Scientist: The target is ATP-dependent Clp protease proteolytic subunit 2 from Bacillus licheniformis: MNTIPYVIEKTAAGERSYDIFSRLLKDRIIMIGSEFNDDLANRVTAQLLFLSAEDNEKDISIYINSPGGSTSAGYAILDTMDYVKPDVRTICVGMAASMGAILLAGGAKGKRYALKNSEIMIHQPLGGVKGQATDMEISAKRIIKLREKIERFFHERTGQPIEKLKADMERDYFMDADEAKAYGVIDAVL

The starting nanobody, numbered straight along its chain, is: QVQLVETGGGLVQAGGSLRLSCVASGGTSNLVRMGWFRQAPGKERDFVAGIQWDSGNTYYQDSVKGRFTISRDNAKNTVYLQMNSLKPEDTAVYYCKASLMINRRRYEFSDVWGRGTLVTVSS

Co-folded model of the target and the binder:
């Protein structure tokens, strides 16, 4: 059964009914619970812009339970988080992998969290291409540039040396919430 | 199903050394990570060191860096914690944790904890 729960809010003008996600948005809470794609990116960036327009000082909270996905979708969200004036708190619930981990680490410094049973995974970008040698060379250069961009991002966000990040992300690097805090991906375990 | 058994705990004087072992048994083919945690009296459980099962890459809590070394023996499904230059504040019950990948496509994990082994460092 795939029913979205409703909640009732009592106001001076009476009672209002909200689906649970719309009610959470009223509290400046954005839920990311799926793989990254254009639809998700459009929704989340719109929500960020809306909340920033509503109040440009109060924190926005993003809860992340995602395996990652499209890098362009992930960067659209990440860039919008940096663009809006309010601090964006990030909270891992369940899992933050790949671009999901980038979003998690991209929260405002001191405001990046994970619940205690969360799993966080970082790795270098994956790629592959078919075609003429020139097409493969162009694709490889793009992937290498993306890898370097991700390495610099995590260096800035975690303080870990670039050479350690290269080694750790050569393969899937898994962390629980406590290790992610020690590594510098998050600031506190909730 | 998977079971973890820690050994090697005990009483040691400050400045001394201990080596902890944790043997994983049962269905360990999906093992991706092992690590050590500790819980001092009246405190929350705290991460100490971890090791990626495939790559062997390690990470350490700052307070133990340079003093503790985590290592593994894949053939024996065993992880070790060599603890040198022990301090009274290292006194705790040390727990082994293993993470197994249940679903490779969705990166779903199952965590298994050992029963713990007591390390006491006297001043």
């Amino acid at each position: 059964m795939n029913t979205i729960p409703y909640v009732i809010e009592k106001t001076a003008a009476g009672e209002r009914s909200y689906d649970i996600f719309s009610r959470l948005l009223k509290d400046r809470i954005i839920m990311i619970g799926s793989e990254f794609n254009d639809d998700l990116a459009n929704r989340v960036t719109a929500q960020l812009l809306f909340l920033s327009a509503e109040d440009n000082e109060k924190d926005i909270s993003i809860y992340i339970n995602s395996p990652g996905g499209s890098t362009s979708a992930g960067y659209a969200i990440l860039d919008t988080m940096d663009y809006v004036k309010p601090d964006v708190r990030t909270i891992c619930v369940g899992m933050a992998a790949s671009m999901g981990a980038i979003l998690l680490a991209g929260g405002a410094k001191g405001k990046r969290y994970a619940l205690k049973n969360s799993e966080i995974m970082i790795h270098q970008p994956l790629g592959g291409v078919k075609g003429q040698a020139t097409d493969m060379e162009i694709s490889a250069k793009r992937i290498i540039k993306l890898r370097e961009k991700i390495e610099r991002f995590f260096h800035e966000r975690t303080g870990q040396p670039i050479e350690k990040l290269k080694a750790d992300m050569e393969r899937d690097y898994f962390m629980d919430a406590d290790e992610a805090k020690a590594y510098g991906v998050i600031d506190a375990v909730l | 199903q998977v079971q973890l058994v820690e050994t090697g705990g005990g009483l040691v004087q400050a400045g001394g050394s201990l080596r902890l072992s944790c043997v994983a048994s049962g269905g360990t083919s999906n093992l991706v990570r092992m690590g050590w945690f500790r819980q001092a009296p009246g405190k929350e459980r705290d991460f100490v060191a971890g090791i990626q099962w495939d790559s062997g890459n390690t990470y350490y809590q700052d307070s133990v860096k340079g003093r503790f070394t985590i290592s593994r023996d894949n053939a024996k499904n065993t992880v070790y914690l060599q603890m040198n230059s022990l301090k009274p504040e290292d006194t705790a019950v040390y727990y082994c944790k293993a993470s197994l990948m249940i679903n490779r496509r969705r990166y779903e994990f199952s965590d298994v904890w050992g029963r713990g082994t007591l390390v006491t460092v006297s001043s």

How does it sit?

Colleague: All structures and outcomes here are computed, not measured, with each effect judged by comparing predicted interfaces. The nanobody's Val32, Arg33, Met101, Tyr107 and Phe109 surround target Phe174. Arg33 also forms salt bridges with target Glu119 and Glu179, and binder Lys97 with target Asp176. CDR2 and framework Phe47 reach the neighboring helices. We compare each mutant with the reference, the best design so far.

Scientist: What about Tyr59→Lys/Met101→Leu/Tyr107→Val? Tyr59 lies against target Gln160, Lys164, Ala182 and Tyr183, Met101 against Phe174, and Tyr107 against Met95, Met121 and Phe174.

Colleague: The mutant ranks far lower and cannot be placed reliably on the target. Losing two aromatic rings may matter, but no single mutation can be blamed.

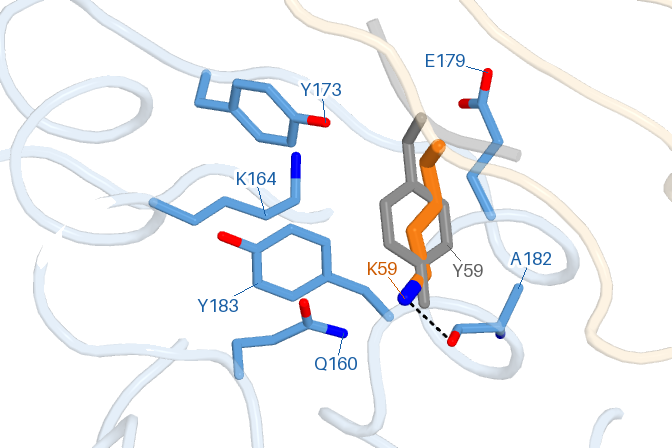
Tyr59→Lys near target Lys164, Ala182 and Tyr183, with the old side chain gray, the new one orange and target residues blue. Throughout, dashed lines are the polar contacts of just the one model drawn; only those that persist from model to model count as bonds in the text.

Scientist: And Asp111→Arg? This CDR3 aspartate sits close to target Glu119, another negative charge.

Colleague: Predicted affinity increases, making this the reference. Arg111 forms a salt bridge with Glu119 and hydrogen bonds to the target backbone at Asn117 and Ser118. Turning repulsion into attraction probably explains the gain.

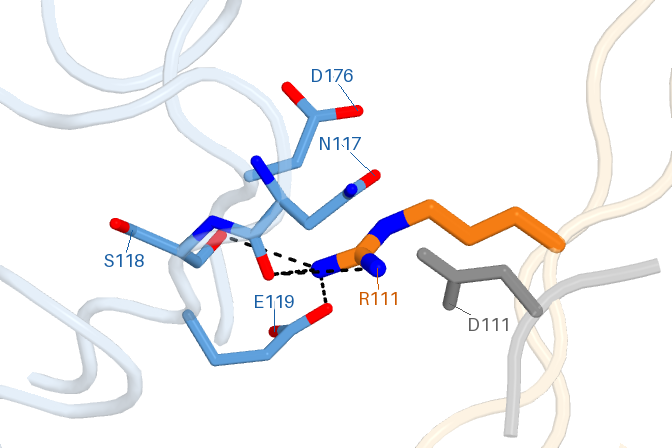
Asp111→Arg with target Asn117, Ser118 and Glu119.

Scientist: What does Asp54→Tyr/Phe109→Ala do? Asp54 now only grazes target Arg171, while Phe109 rests against Glu119 and Phe174.

Colleague: It is expected to be a weaker binder. Tyr54 finds no lasting partner, and Ala109 keeps Glu119 but loses Phe174. The missing ring contact is a plausible cause, though either mutation could contribute.

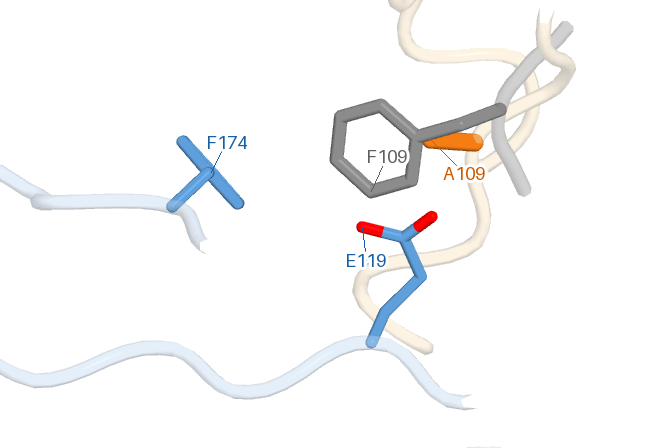
Phe109→Ala with target Glu119 and Phe174.

Scientist: Suppose that same ring, beside target Glu119 and Phe174, is replaced through Phe109→Arg alone?

Colleague: That is predicted to destabilize the complex greatly, and no dependable binding arrangement emerges. Despite the nearby acid, this position seems to need a nonpolar ring.

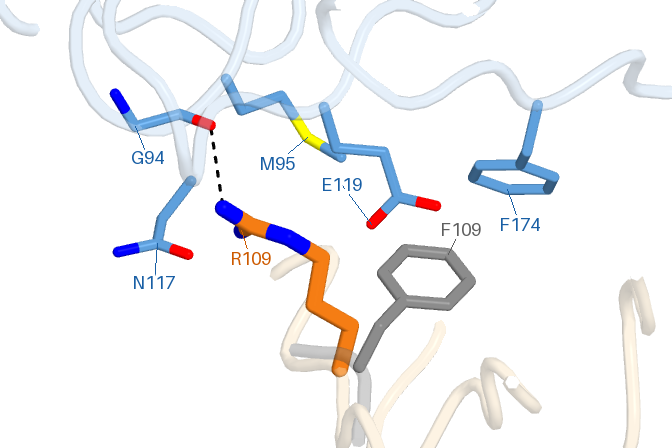
Phe109→Arg near target Met95, Glu119 and Phe174.

Scientist: How about Asp54→Asn/Tyr59→Arg/Tyr107→Gly? Asp54 brushes target Arg171, Tyr59 spans Gln160, Lys164, Ala182 and Tyr183, and Tyr107 now covers Pro67, Met95, Ala97 and Phe174.

Colleague: The combination is computed to be highly unfavorable. Asn54 has no stable contact, Arg59 keeps only Ala182 and Tyr183, and Gly107 hardly reaches Met95. Binder Arg105 gains a salt bridge to target Glu35, but that apparently cannot offset the lost packing.

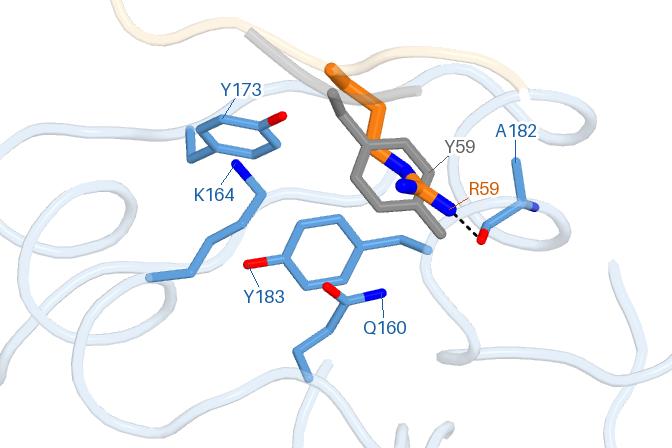
Tyr59→Arg with target Gln160, Lys164, Ala182 and Tyr183.

Scientist: And Asp54→Trp by itself, where the aspartate just skims target Arg171?

Colleague: It ranks lower. The tryptophan makes no consistent contact. Perhaps even a loose attraction to Arg171 is worth more than an unused ring.

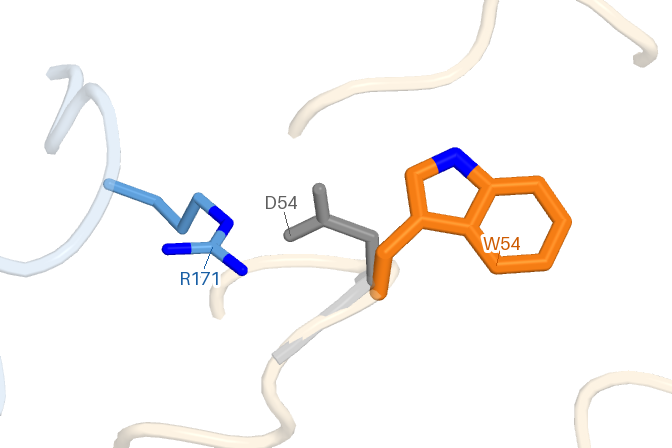
Asp54→Trp near target Arg171.

Scientist: Consider Arg104→Gln/Arg111→Asn. In the reference, Arg104 pairs with target Asp172, and Arg111 with Glu119 and the adjacent backbone.

Colleague: Predicted affinity decreases. Gln104 loses touch with the target, and Asn111 holds just a hydrogen bond to Glu119. Neutral amides probably suit this acidic surface less well, though the two effects cannot be separated.

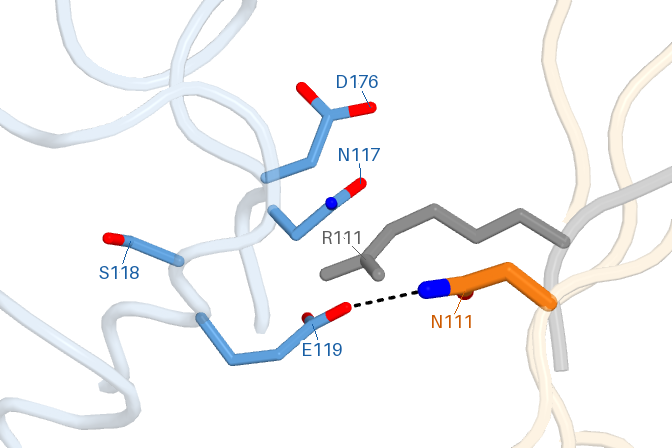
Arg111→Asn with target Asn117, Ser118 and Glu119.

Scientist: What happens with Thr58→Gly? Thr58 hydrogen bonds to target Lys164 through its backbone.

Colleague: The ranking is essentially unchanged, so the reference stays. Glycine keeps that bond, suggesting the side chain adds little.

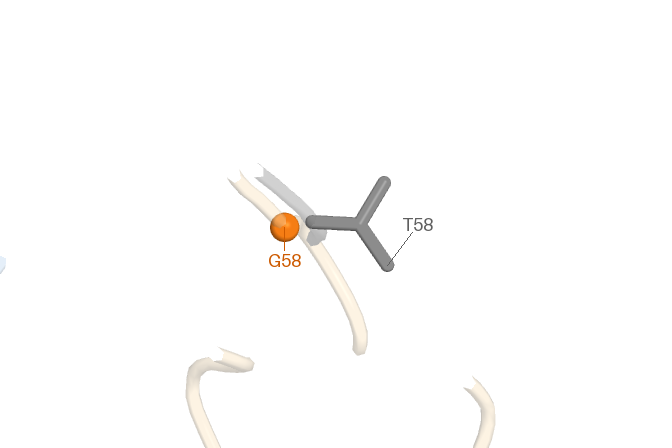
Thr58→Gly, with no target residue close enough to be drawn.

Scientist: And Tyr59→Ile/Tyr107→Arg? The first tyrosine touches target Gln160, Lys164, Ala182 and Tyr183, the second Pro67, Met95, Ala97 and Phe174.

Colleague: This is expected to be a stronger binder, and both mutations carry forward. Ile59 sits against Ala182 and Tyr183, and Arg107 against Met95. Isoleucine may fit that nonpolar patch well, but the contacts shrink and do not explain the gain.

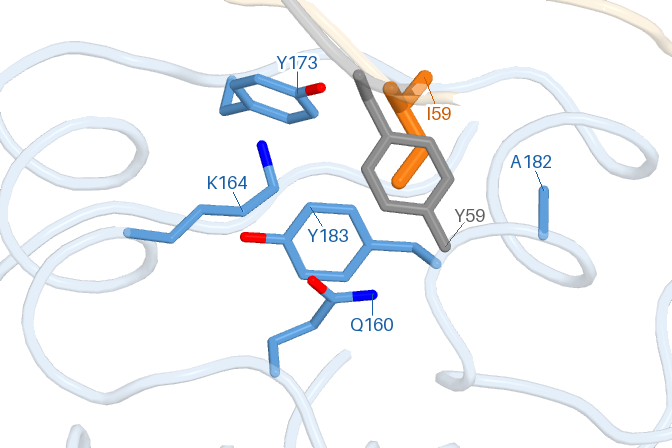
Tyr59→Ile with target Lys164, Ala182 and Tyr183.

Scientist: What about Asn57→Ser/Arg105→Ser/Ser110→Lys? Asn57 hydrogen bonds to target Asp168 and the Ala167 backbone, while the other two have no regular partner.

Colleague: Together they are predicted to stabilize the complex, giving a new reference. Ser57 hydrogen bonds to Lys164 and Asp168, while Ser105 and Lys110 stay unengaged. Ile59 now reaches target Tyr173 and Arg107 reaches Phe174, although Val32 leaves it. The smaller serine may let CDR2 settle better, but the credit belongs to the set.

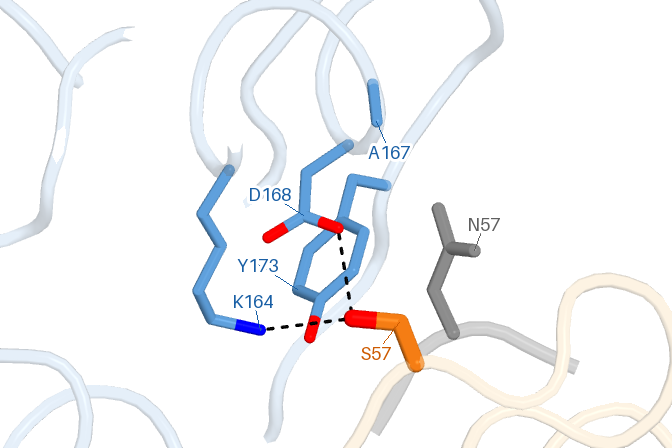
Asn57→Ser with target Lys164, Ala167 and Asp168.

Scientist: How does Arg33→Tyr/Lys97→His/Arg107→Tyr fare? Arg33 pairs with target Glu119 and Glu179 and touches Phe174 and Met175. Lys97 pairs with Asp176, and Arg107 leans on Met95 and Phe174.

Colleague: The mutant ranks lower. Tyr33 lies along target Phe174 to Asp176 and Glu179, and Tyr107 regains broad contact, but His97 scarcely meets Asp176. The extra packing seems not to repay the salt bridges lost at 33 and 97.

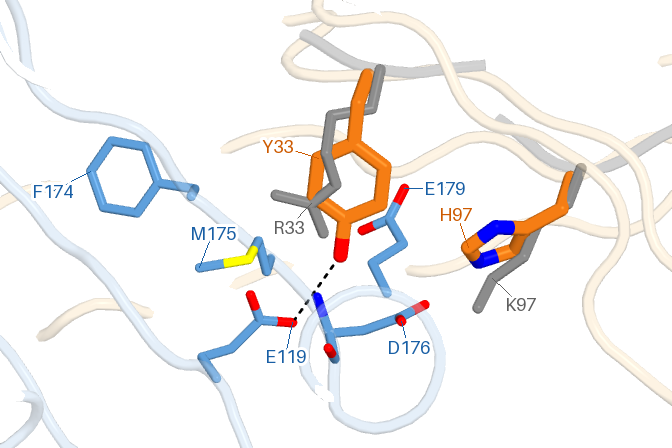
Arg33→Tyr/Lys97→His with target Glu119, Phe174, Asp176 and Glu179.

Scientist: And Lys97→Thr alone, at the salt bridge to target Asp176?

Colleague: It is computed to be unfavorable. Thr97 makes no lasting contact, and binder Arg111 switches from Glu119 to Asp176. That suggests each acid is best served by its own positive partner.

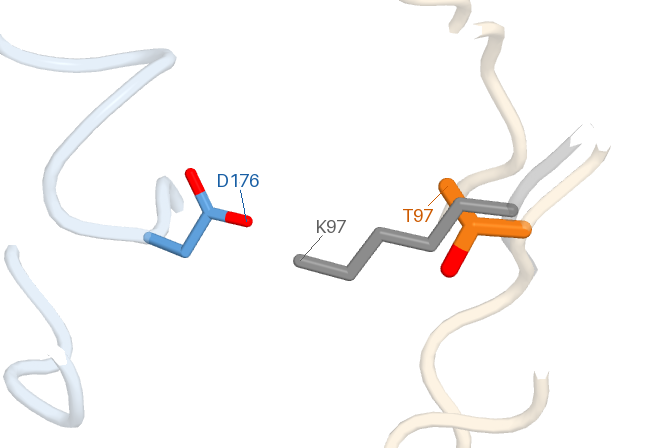
Lys97→Thr near target Asp176.

Scientist: What of Gln52→Val/Ser57→Asn/Phe109→Tyr? Gln52 touches target Tyr173 and hydrogen bonds to the Phe174 backbone. Ser57 bonds to Lys164 and Asp168, and Phe109 contacts Glu119 and Phe174.

Colleague: Predicted affinity decreases sharply, and the nanobody's placement becomes uncertain. Earlier references tolerated Asn57, so suspicion falls more on Val52, whose side chain cannot hydrogen bond, or on Tyr109.

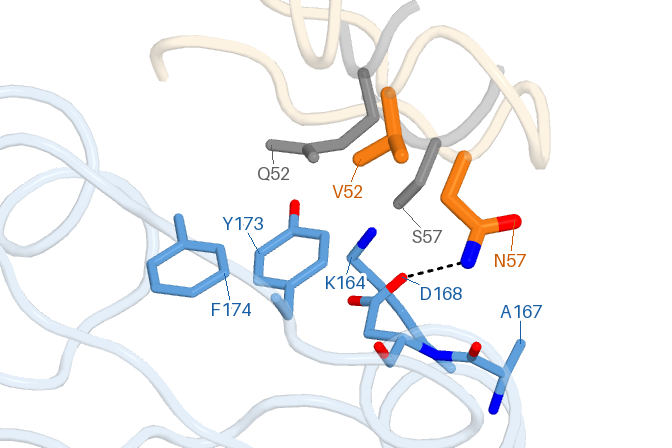
Ser57→Asn/Gln52→Val near target Lys164, Asp168, Tyr173 and Phe174.

Scientist: What does Phe109→Arg do in the present reference, where the ring still meets target Glu119 and Phe174?

Colleague: It is expected to be a much weaker binder. Arg109 forms a salt bridge with Glu119 but gives up Phe174, and binder Arg33 and Arg111 both lose their bridges to Glu119. The new charge apparently competes for an acid that already has partners.

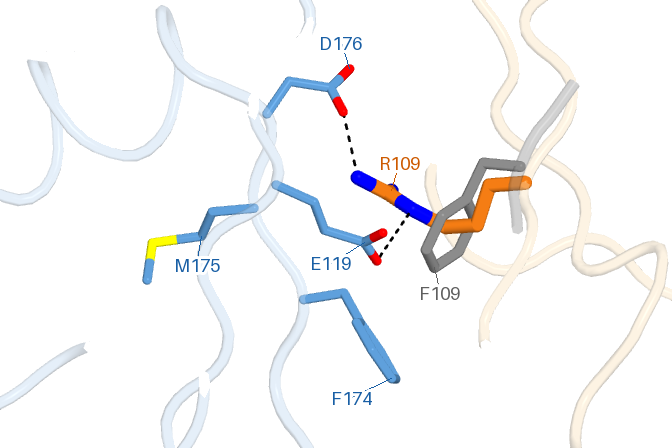
Phe109→Arg with target Glu119 and Phe174.

Scientist: And Arg106→Gln/Phe109→Tyr/Arg111→Asn? Arg106 has no fixed partner, Phe109 touches target Glu119 and Phe174, and Arg111 pairs with Glu119.

Colleague: That ranks far lower. Tyr109 keeps both contacts and adds a hydrogen bond to Glu119, while Gln106 and Asn111 hold nothing consistently. The lost salt bridge probably contributes, and the added hydroxyl may too.

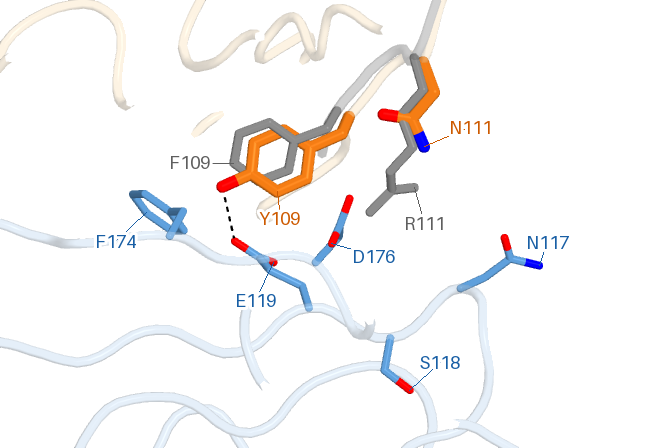
Phe109→Tyr/Arg111→Asn with target Asn117, Glu119 and Phe174.

Scientist: Which design is best overall?

Colleague: The one carrying Asn57→Ser/Tyr59→Ile/Arg105→Ser/Tyr107→Arg/Ser110→Lys/Asp111→Arg. It ranks far higher than the start, and its interface is predicted with confidence.

Its sequence is: QVQLVETGGGLVQAGGSLRLSCVASGGTSNLVRMGWFRQAPGKERDFVAGIQWDSGSTIYQDSVKGRFTISRDNAKNTVYLQMNSLKPEDTAVYYCKASLMINRSRREFKRVWGRGTLVTVSS

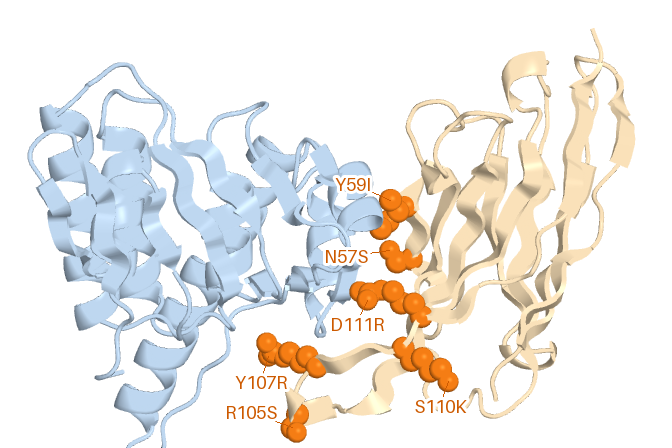
The whole final complex, with the target pale blue, the binder pale orange and side chains that differ from the start as orange spheres.

Scientist: So what does this target want from a binder?

Colleague: The predictions favor nonpolar cover for target Phe174, from binder Phe109 and Met101, bordered by positive charges: Arg33 for Glu119 and Glu179, Lys97 for Asp176, and Arg111 for Glu119. Single mutations support the choices at 97, 109 and 111.

More tentatively, they favor Gln52 bonding to the target backbone, a small polar residue at 57 for Lys164 and Asp168, a hydrophobic one at 59 for Tyr173, Ala182 and Tyr183, and a long side chain at 107 reaching Met95. Position 58 appears to need only its backbone.

They disfavor an acid at 111, a bulky ring at 54, loss of the lysine at 97, and arginine at 109, where a new salt bridge comes at the expense of existing contacts.